An arginine on a strand of the target met the starting nanobody in several ways at once: through packing, a salt bridge and a hydrogen bond to the binder's backbone. That target was an ATP-binding protein from Streptosporangiaceae, or possibly one domain of it. Every structure and every effect on binding described here came from computation rather than experiment.

Target sequence: MKDDGVPAHVTRAARECAFSLADLPDLREYAAAEALRRGMREDAIGDFLVALNEVATNAVTHGSTKARLTIWSEGPALVVAVHDDGPEWRLEGEPGHDPPPEDATSGMGLWVARMLSSDLHVTTGPGGTTVTMRFRVGQG

Starting nanobody: QLQLVESGGGLVQAGGSMRLSCAASGSIYGYIMGWHRQAPGKQRELVAAIIGRLEVYDDSVKGRFTISRDNTKNTVYLQMNSLKVEDTAVYYCAREDGGYFSNVYWGQGTQVTVSS

The two are predicted to dock like this:
Amino acid sequence: MKDDGVPAHVTRAARECAFSLADLPDLREYAAAEALRRGMREDAIGDFLVALNEVATNAVTHGSTKARLTIWSEGPALVVAVHDDGPEWRLEGEPGHDPPPEDATSGMGLWVARMLSSDLHVTTGPGGTTVTMRFRVGQG
Amino acid sequence: QLQLVESGGGLVQAGGSMRLSCAASGSIYGYIMGWHRQAPGKQRELVAAIIGRLEVYDDSVKGRFTISRDNTKNTVYLQMNSLKVEDTAVYYCAREDGGYFSNVYWGQGTQVTVSS
């Protein structure tokens, strides 16, 4: 679904929902529908949902019991932000840039999400953590 | 064939409230149910959606509009508060039949006009 009255690069028309762990299957179904509506190709949906699942699960298992998903468009990019009110994350270096250490049982999700998105950024502080991902839409 | 019938639209003063209803002729459980709107000269756009307990809102209506449903009545509601002239549009109810664009059923629409 395209917004003919609003250029594709407009940052408005954001969609937002709150979710918890139990909502993840419905969140994925909604997010897939929204991504397709905004021009993501069907063959890209799988990678998108894997990346989203890693970030969303982290937000509701390691950050808080509730998180917020926001989806919008910036030009040829679908942008997805996941925010949780959990404890501030102390990060060394750029999150998701390096594979986690061999002994780590966590951190793999951000690395996977960065590999599957066009861009991934983490903002963390006393107000919680936001992971923002960008995905290319349309012909790509 | 699923039928969706919207009601509750009309004329309201800015700052006022209005509740829209969408009666479905079949089950709404397990589907993405949504309210979309189309203002003059603009494309139809999602306003709010509900799946399970998950409620999704367009940023322009967050905090002012609330989507809800009653599965026993197969009815979806949109409570609209603090209405603005910019909310003037034809409002459409929709049911998405899952997955990757299988089907979207649309109602006939109900006009909402917000006067200053």

Residues are numbered sequentially along each chain, not by an antibody scheme. The arginine, target Arg15, shared its strand with Glu16 and Cys17, while a neighbouring helical stretch presented Asp23, Asp26, Glu29, Tyr30 and Arg37. Each candidate was made from the parent sequence, meaning the best design up to that point, and was compared with it.

## Candidate 1: V56A

Binder Val56, in CDR2, rested against target Cys17 and Tyr30. With alanine there, predicted binding was much weaker. No reliable pose emerged, but the loss of two methyl groups probably left this hydrophobic patch underfilled.

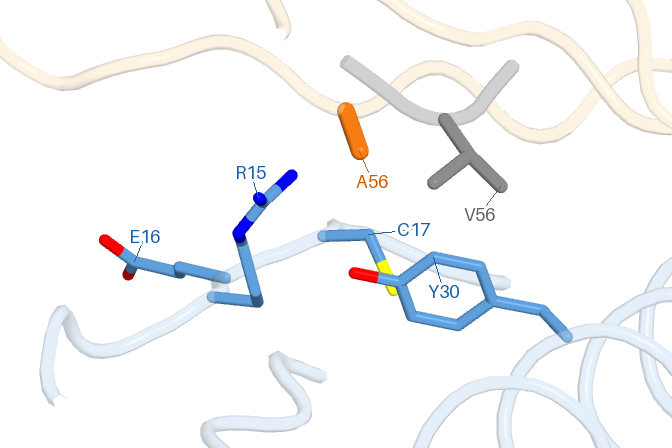
V56A is shown with the old side chain in gray, the new one in orange, and target Arg15, Glu16, Cys17 and Tyr30 in blue. Dashes in these pictures mark polar contacts in a single prediction; only those that persist from model to model count as bonds in the text.

## Candidate 2: R53Y

Tyrosine replaced CDR2 Arg53, which only grazed target Ala22 and Asp23. Predicted affinity decreased sharply, and the complex could not be modelled with confidence. Even with so little contact, a positive charge near Asp23 may have mattered.

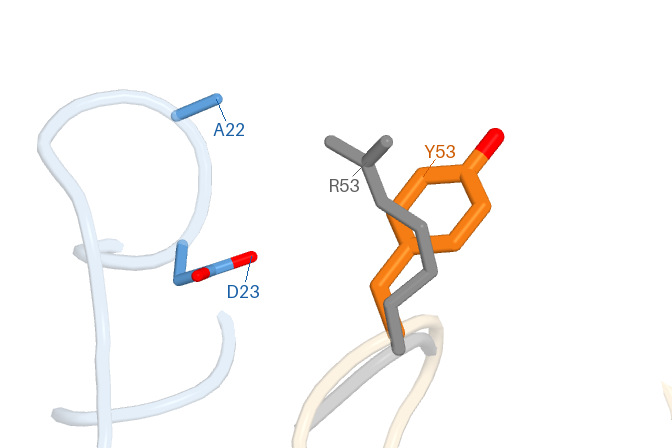
R53Y is laid onto the parent's pose beside target Ala22 and Asp23.

## Candidate 3: V56I

This mutation added one carbon to binder Val56, where it met target Cys17 and Tyr30. It was predicted to impair binding, and the pose was uncertain. Isoleucine is hydrophobic and branched like valine, so the result suggested a space with little room to spare.

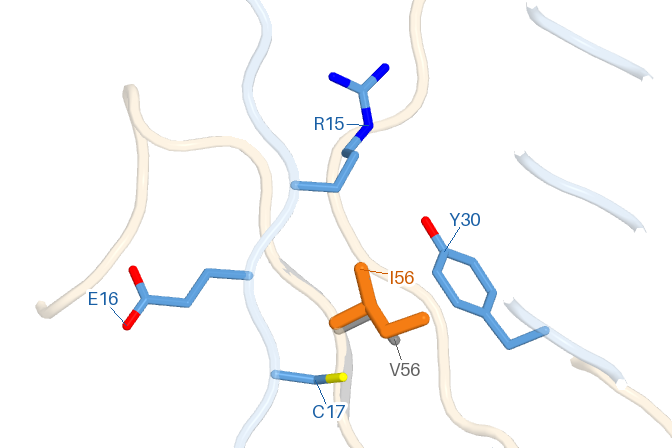
V56I is placed on the parent's pose with target Arg15, Glu16, Cys17 and Tyr30.

## Candidate 4: R53Q

Binder Arg53, at the fringe of target Ala22 and Asp23, became glutamine. Predicted binding was greatly reduced, with no dependable pose to inspect. A shorter, neutral polar side chain apparently could not stand in for arginine.

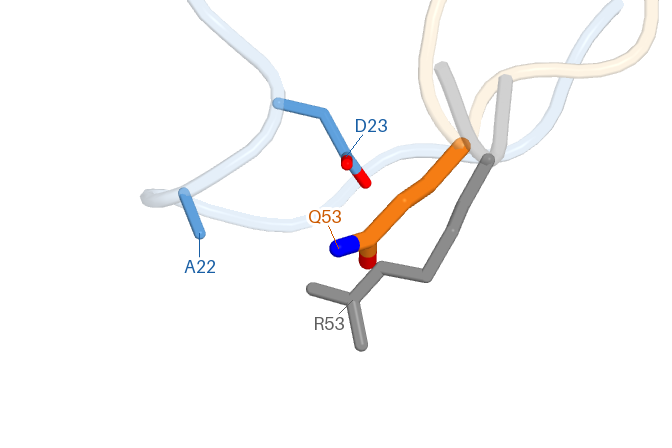
R53Q is overlaid on the parent's pose near target Ala22 and Asp23.

## Candidate 5: I51K

Lysine took the place of CDR2 Ile51, which lay against target Asp26 and Glu29. Predicted binding was much stronger. Lys51 kept both contacts and formed a salt bridge with each residue, probably because its carbon chain could still pack while its amine paired with the carboxylates. I51K entered the parent sequence.

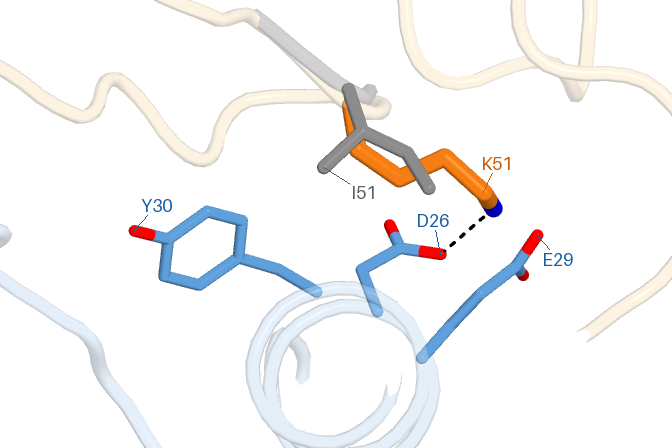
I51K is shown with target Asp26, Glu29 and Tyr30.

## Candidate 6: D58S

CDR2 Asp58, which pressed against target Arg15 and formed a salt bridge with it, became serine. A large decrease in predicted affinity followed. The binder could not be placed reliably, but losing the charge pair was a likely cause.

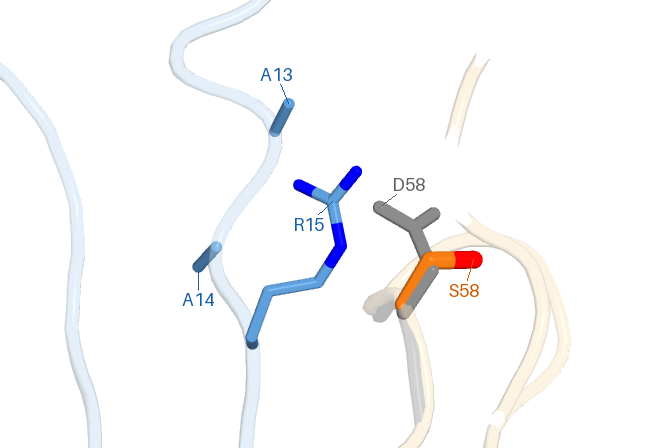
D58S is laid onto the parent's pose beside target Ala13, Ala14 and Arg15.

## Candidate 7: V56K

Binder Val56, the neighbour of target Cys17 and Tyr30, was changed to lysine. This was predicted to impair binding severely and gave no trustworthy pose. A long, charged side chain presumably fitted poorly in a snug, largely nonpolar space.

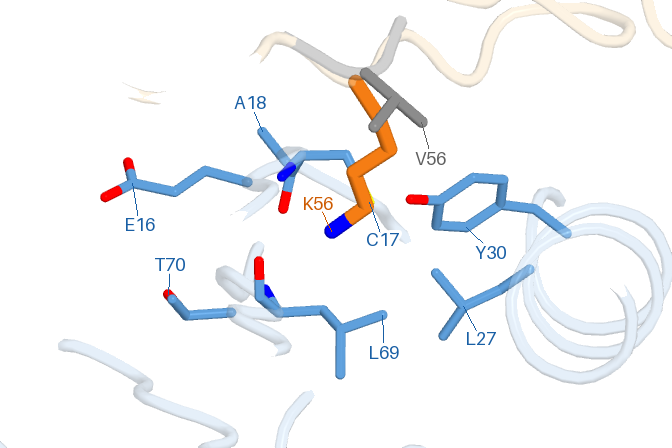
V56K is placed on the parent's pose among target residues including Cys17, Leu27 and Tyr30.

## Candidate 8: G52K

Lysine replaced CDR2 Gly52, which made only glancing contact with target Asp26. Predicted binding was weaker. Lys52 likewise just brushed Asp26 and formed no salt bridge. The contacts did not explain the loss, though the loop may have needed glycine's backbone flexibility.

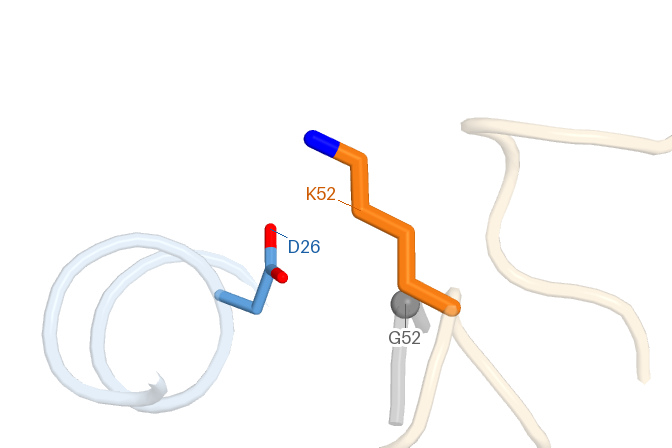
G52K is shown next to target Asp26.

## Candidate 9: R53K

In the current parent sequence, binder Arg53 formed a salt bridge with target Asp23. Exchanging it for lysine greatly reduced predicted binding. Charge alone seemed insufficient in this background, although the lack of a reliable pose left the reason open.

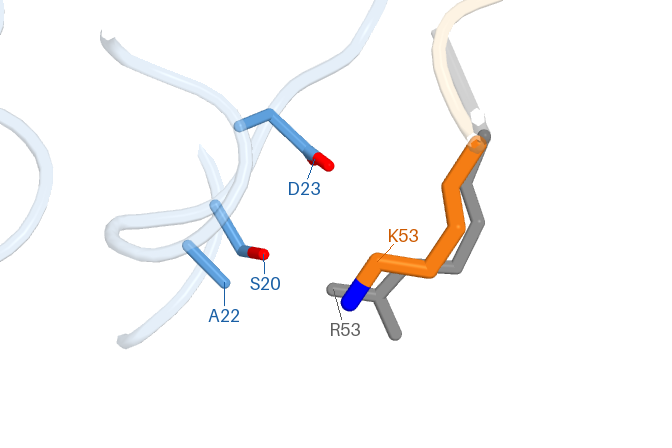
R53K is overlaid on the parent's pose with target Ser20, Ala22 and Asp23.

## Candidate 10: I28V

CDR1 Ile28, which had no lasting contact with the target, was shortened to valine. Predicted affinity increased. Val28 made no steady contact either, but elsewhere binder Val56 gained packing against target Arg15 while binder Asp58 lost it. Any effect was probably indirect, perhaps a shift in how the loops sat. I28V joined I51K in the parent sequence.

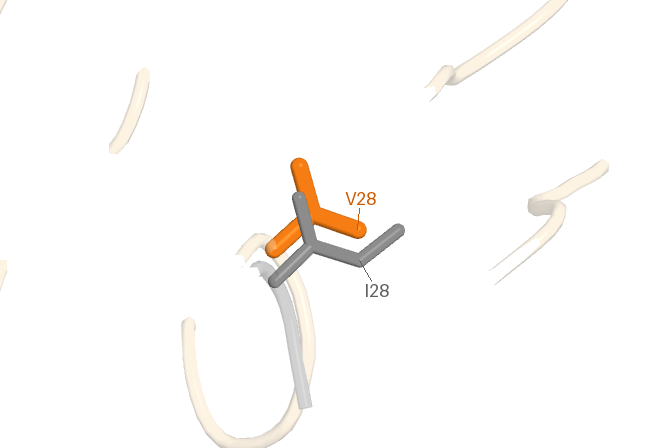
I28V is shown with no target residue close enough to be drawn.

## Candidate 11: K51L

Binder Lys51, which leaned on target Asp26 and formed salt bridges with Asp26 and Glu29, became leucine. Predicted binding was far weaker. Leu51 lay against target Asp26, Glu29 and Tyr30, but the salt bridges were gone. With isoleucine also having fared much worse than lysine, this suggested that packing could not replace complementary charge here.

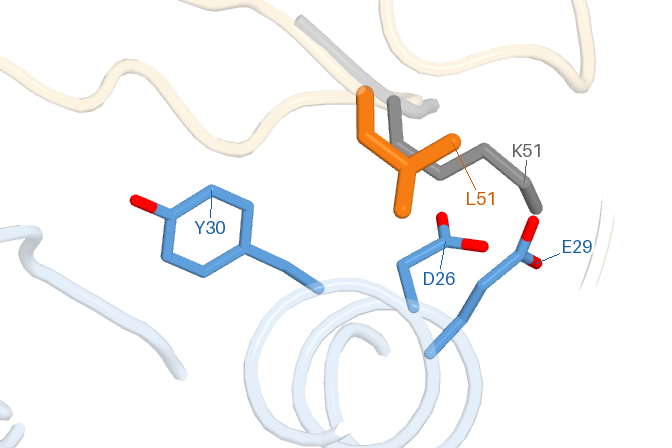
K51L is shown against target Asp26, Glu29 and Tyr30.

## Candidate 12: R53S

Serine replaced binder Arg53, which in this parent's model only skimmed target Asp23 and Asp26. The mutation was predicted to impair binding. Ser53 formed a hydrogen bond with Asp23, and packing against target Arg15 passed from binder Val56 back to Asp58. A short, neutral donor may not have made up for arginine's reach and charge.

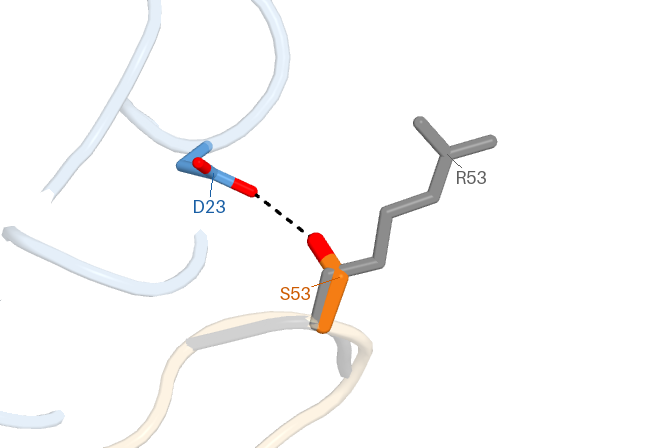
R53S is shown beside target Asp23.

## Candidate 13: Y100S

CDR3 Tyr100, then nestled against target Ala32, Ile45 and Leu49, was changed to serine. Predicted binding was improved. Ser100 gave up that packing and made only marginal contact with target Glu42, so the contacts did not account for the gain. One possibility was that accommodating the bulky ring had strained the fit elsewhere. Y100S was carried into the parent sequence.

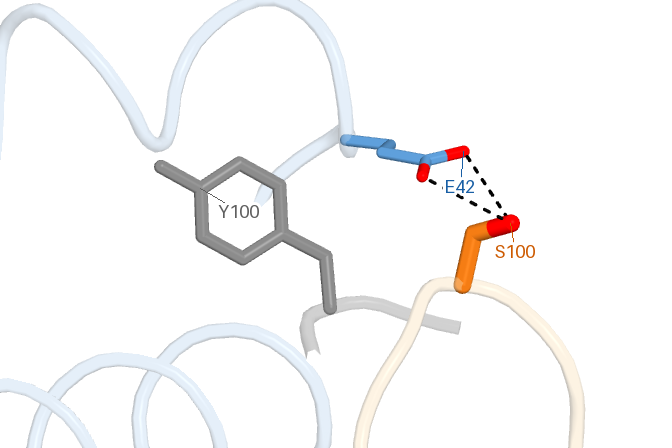
Y100S is shown near target Glu42, with the old binder laid onto the new pose.

## Candidate 14: D58L

Leucine replaced binder Asp58, still in a salt bridge with target Arg15. Predicted affinity decreased. Leu58 settled against target Ala13 and Arg15 but, like serine earlier, offered no negative charge, which probably explained why both fell short of aspartate.

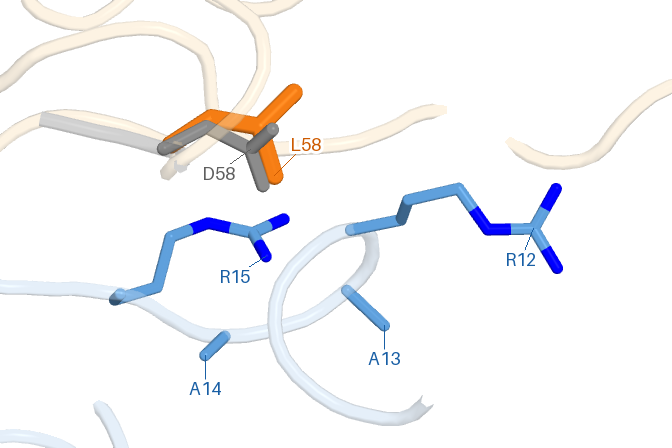
D58L is shown with target Arg12, Ala13, Ala14 and Arg15.

## Candidate 15: R53K

Binder Arg53, modelled in a salt bridge with target Asp23, again became lysine, now in a parent sequence that also carried I28V and Y100S. Predicted binding was essentially unchanged. Lys53 only grazed target Asp23 and Asp26, and binder Leu54 lost its packing against target Tyr30. These contacts did not explain why a mutation so costly in candidate 9 was tolerated here; its effect may have depended on the surrounding sequence. The parent sequence kept Arg53.

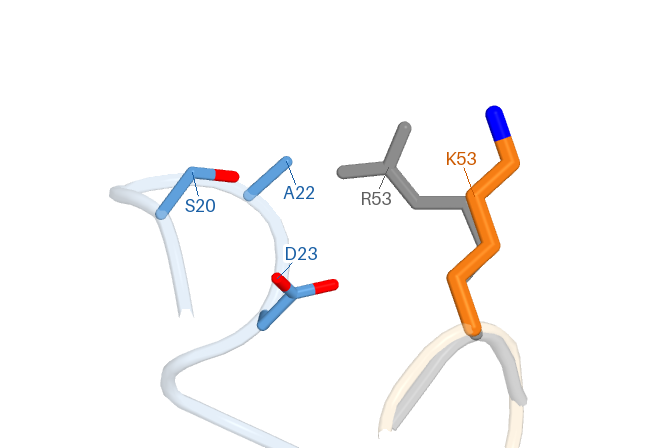
R53K is shown with target Ser20, Ala22 and Asp23.

## What the predictions favored

The best design was candidate 13, which combined I28V, I51K and Y100S. Its predicted binding was much stronger than that of the starting nanobody, and its interface was modelled with confidence.

Final nanobody: QLQLVESGGGLVQAGGSMRLSCAASGSVYGYIMGWHRQAPGKQRELVAAIKGRLEVYDDSVKGRFTISRDNTKNTVYLQMNSLKVEDTAVYYCAREDGGSFSNVYWGQGTQVTVSS

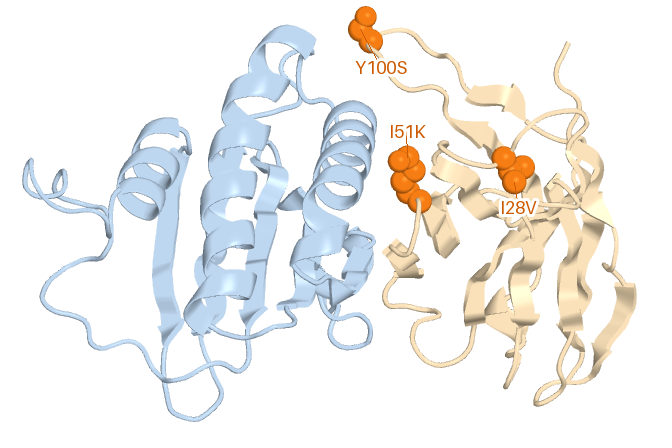
The whole final complex is shown with the target in pale blue, the binder in pale orange and the side chains that differ from the start as orange spheres.

CDR2 carried most of the interface, and the predictions favored matching its charges to the target's. That meant lysine at binder position 51 for target Asp26 and Glu29, aspartate at 58 for target Arg15, and arginine at 53 near target Asp23, with lysine there tolerated in only one of two backgrounds. Against target Cys17 and Tyr30, they favored a compact hydrophobic valine at 56 over smaller, larger or charged alternatives.

Other contacts appeared in the final model but were never varied. Binder Leu54 lay against target Cys17, Asp26, Leu27 and Tyr30, and binder Ile32 against target Glu29. The backbones of binder Leu46, Tyr57 and Asp59 formed hydrogen bonds with target Arg15, Glu16 and Ala14, respectively. Salt bridges joined binder Lys62 to target Glu16 and binder Glu96 to target Arg37.

Away from the main contacts, the predictions favored the smaller option tried: valine at binder position 28, glycine at 52 and serine at 100. They disfavored neutral replacements at 51, 53 and 58, even ones that added packing or a hydrogen bond, as well as resizing Val56 or adding a lysine at 52, where it found no salt bridge.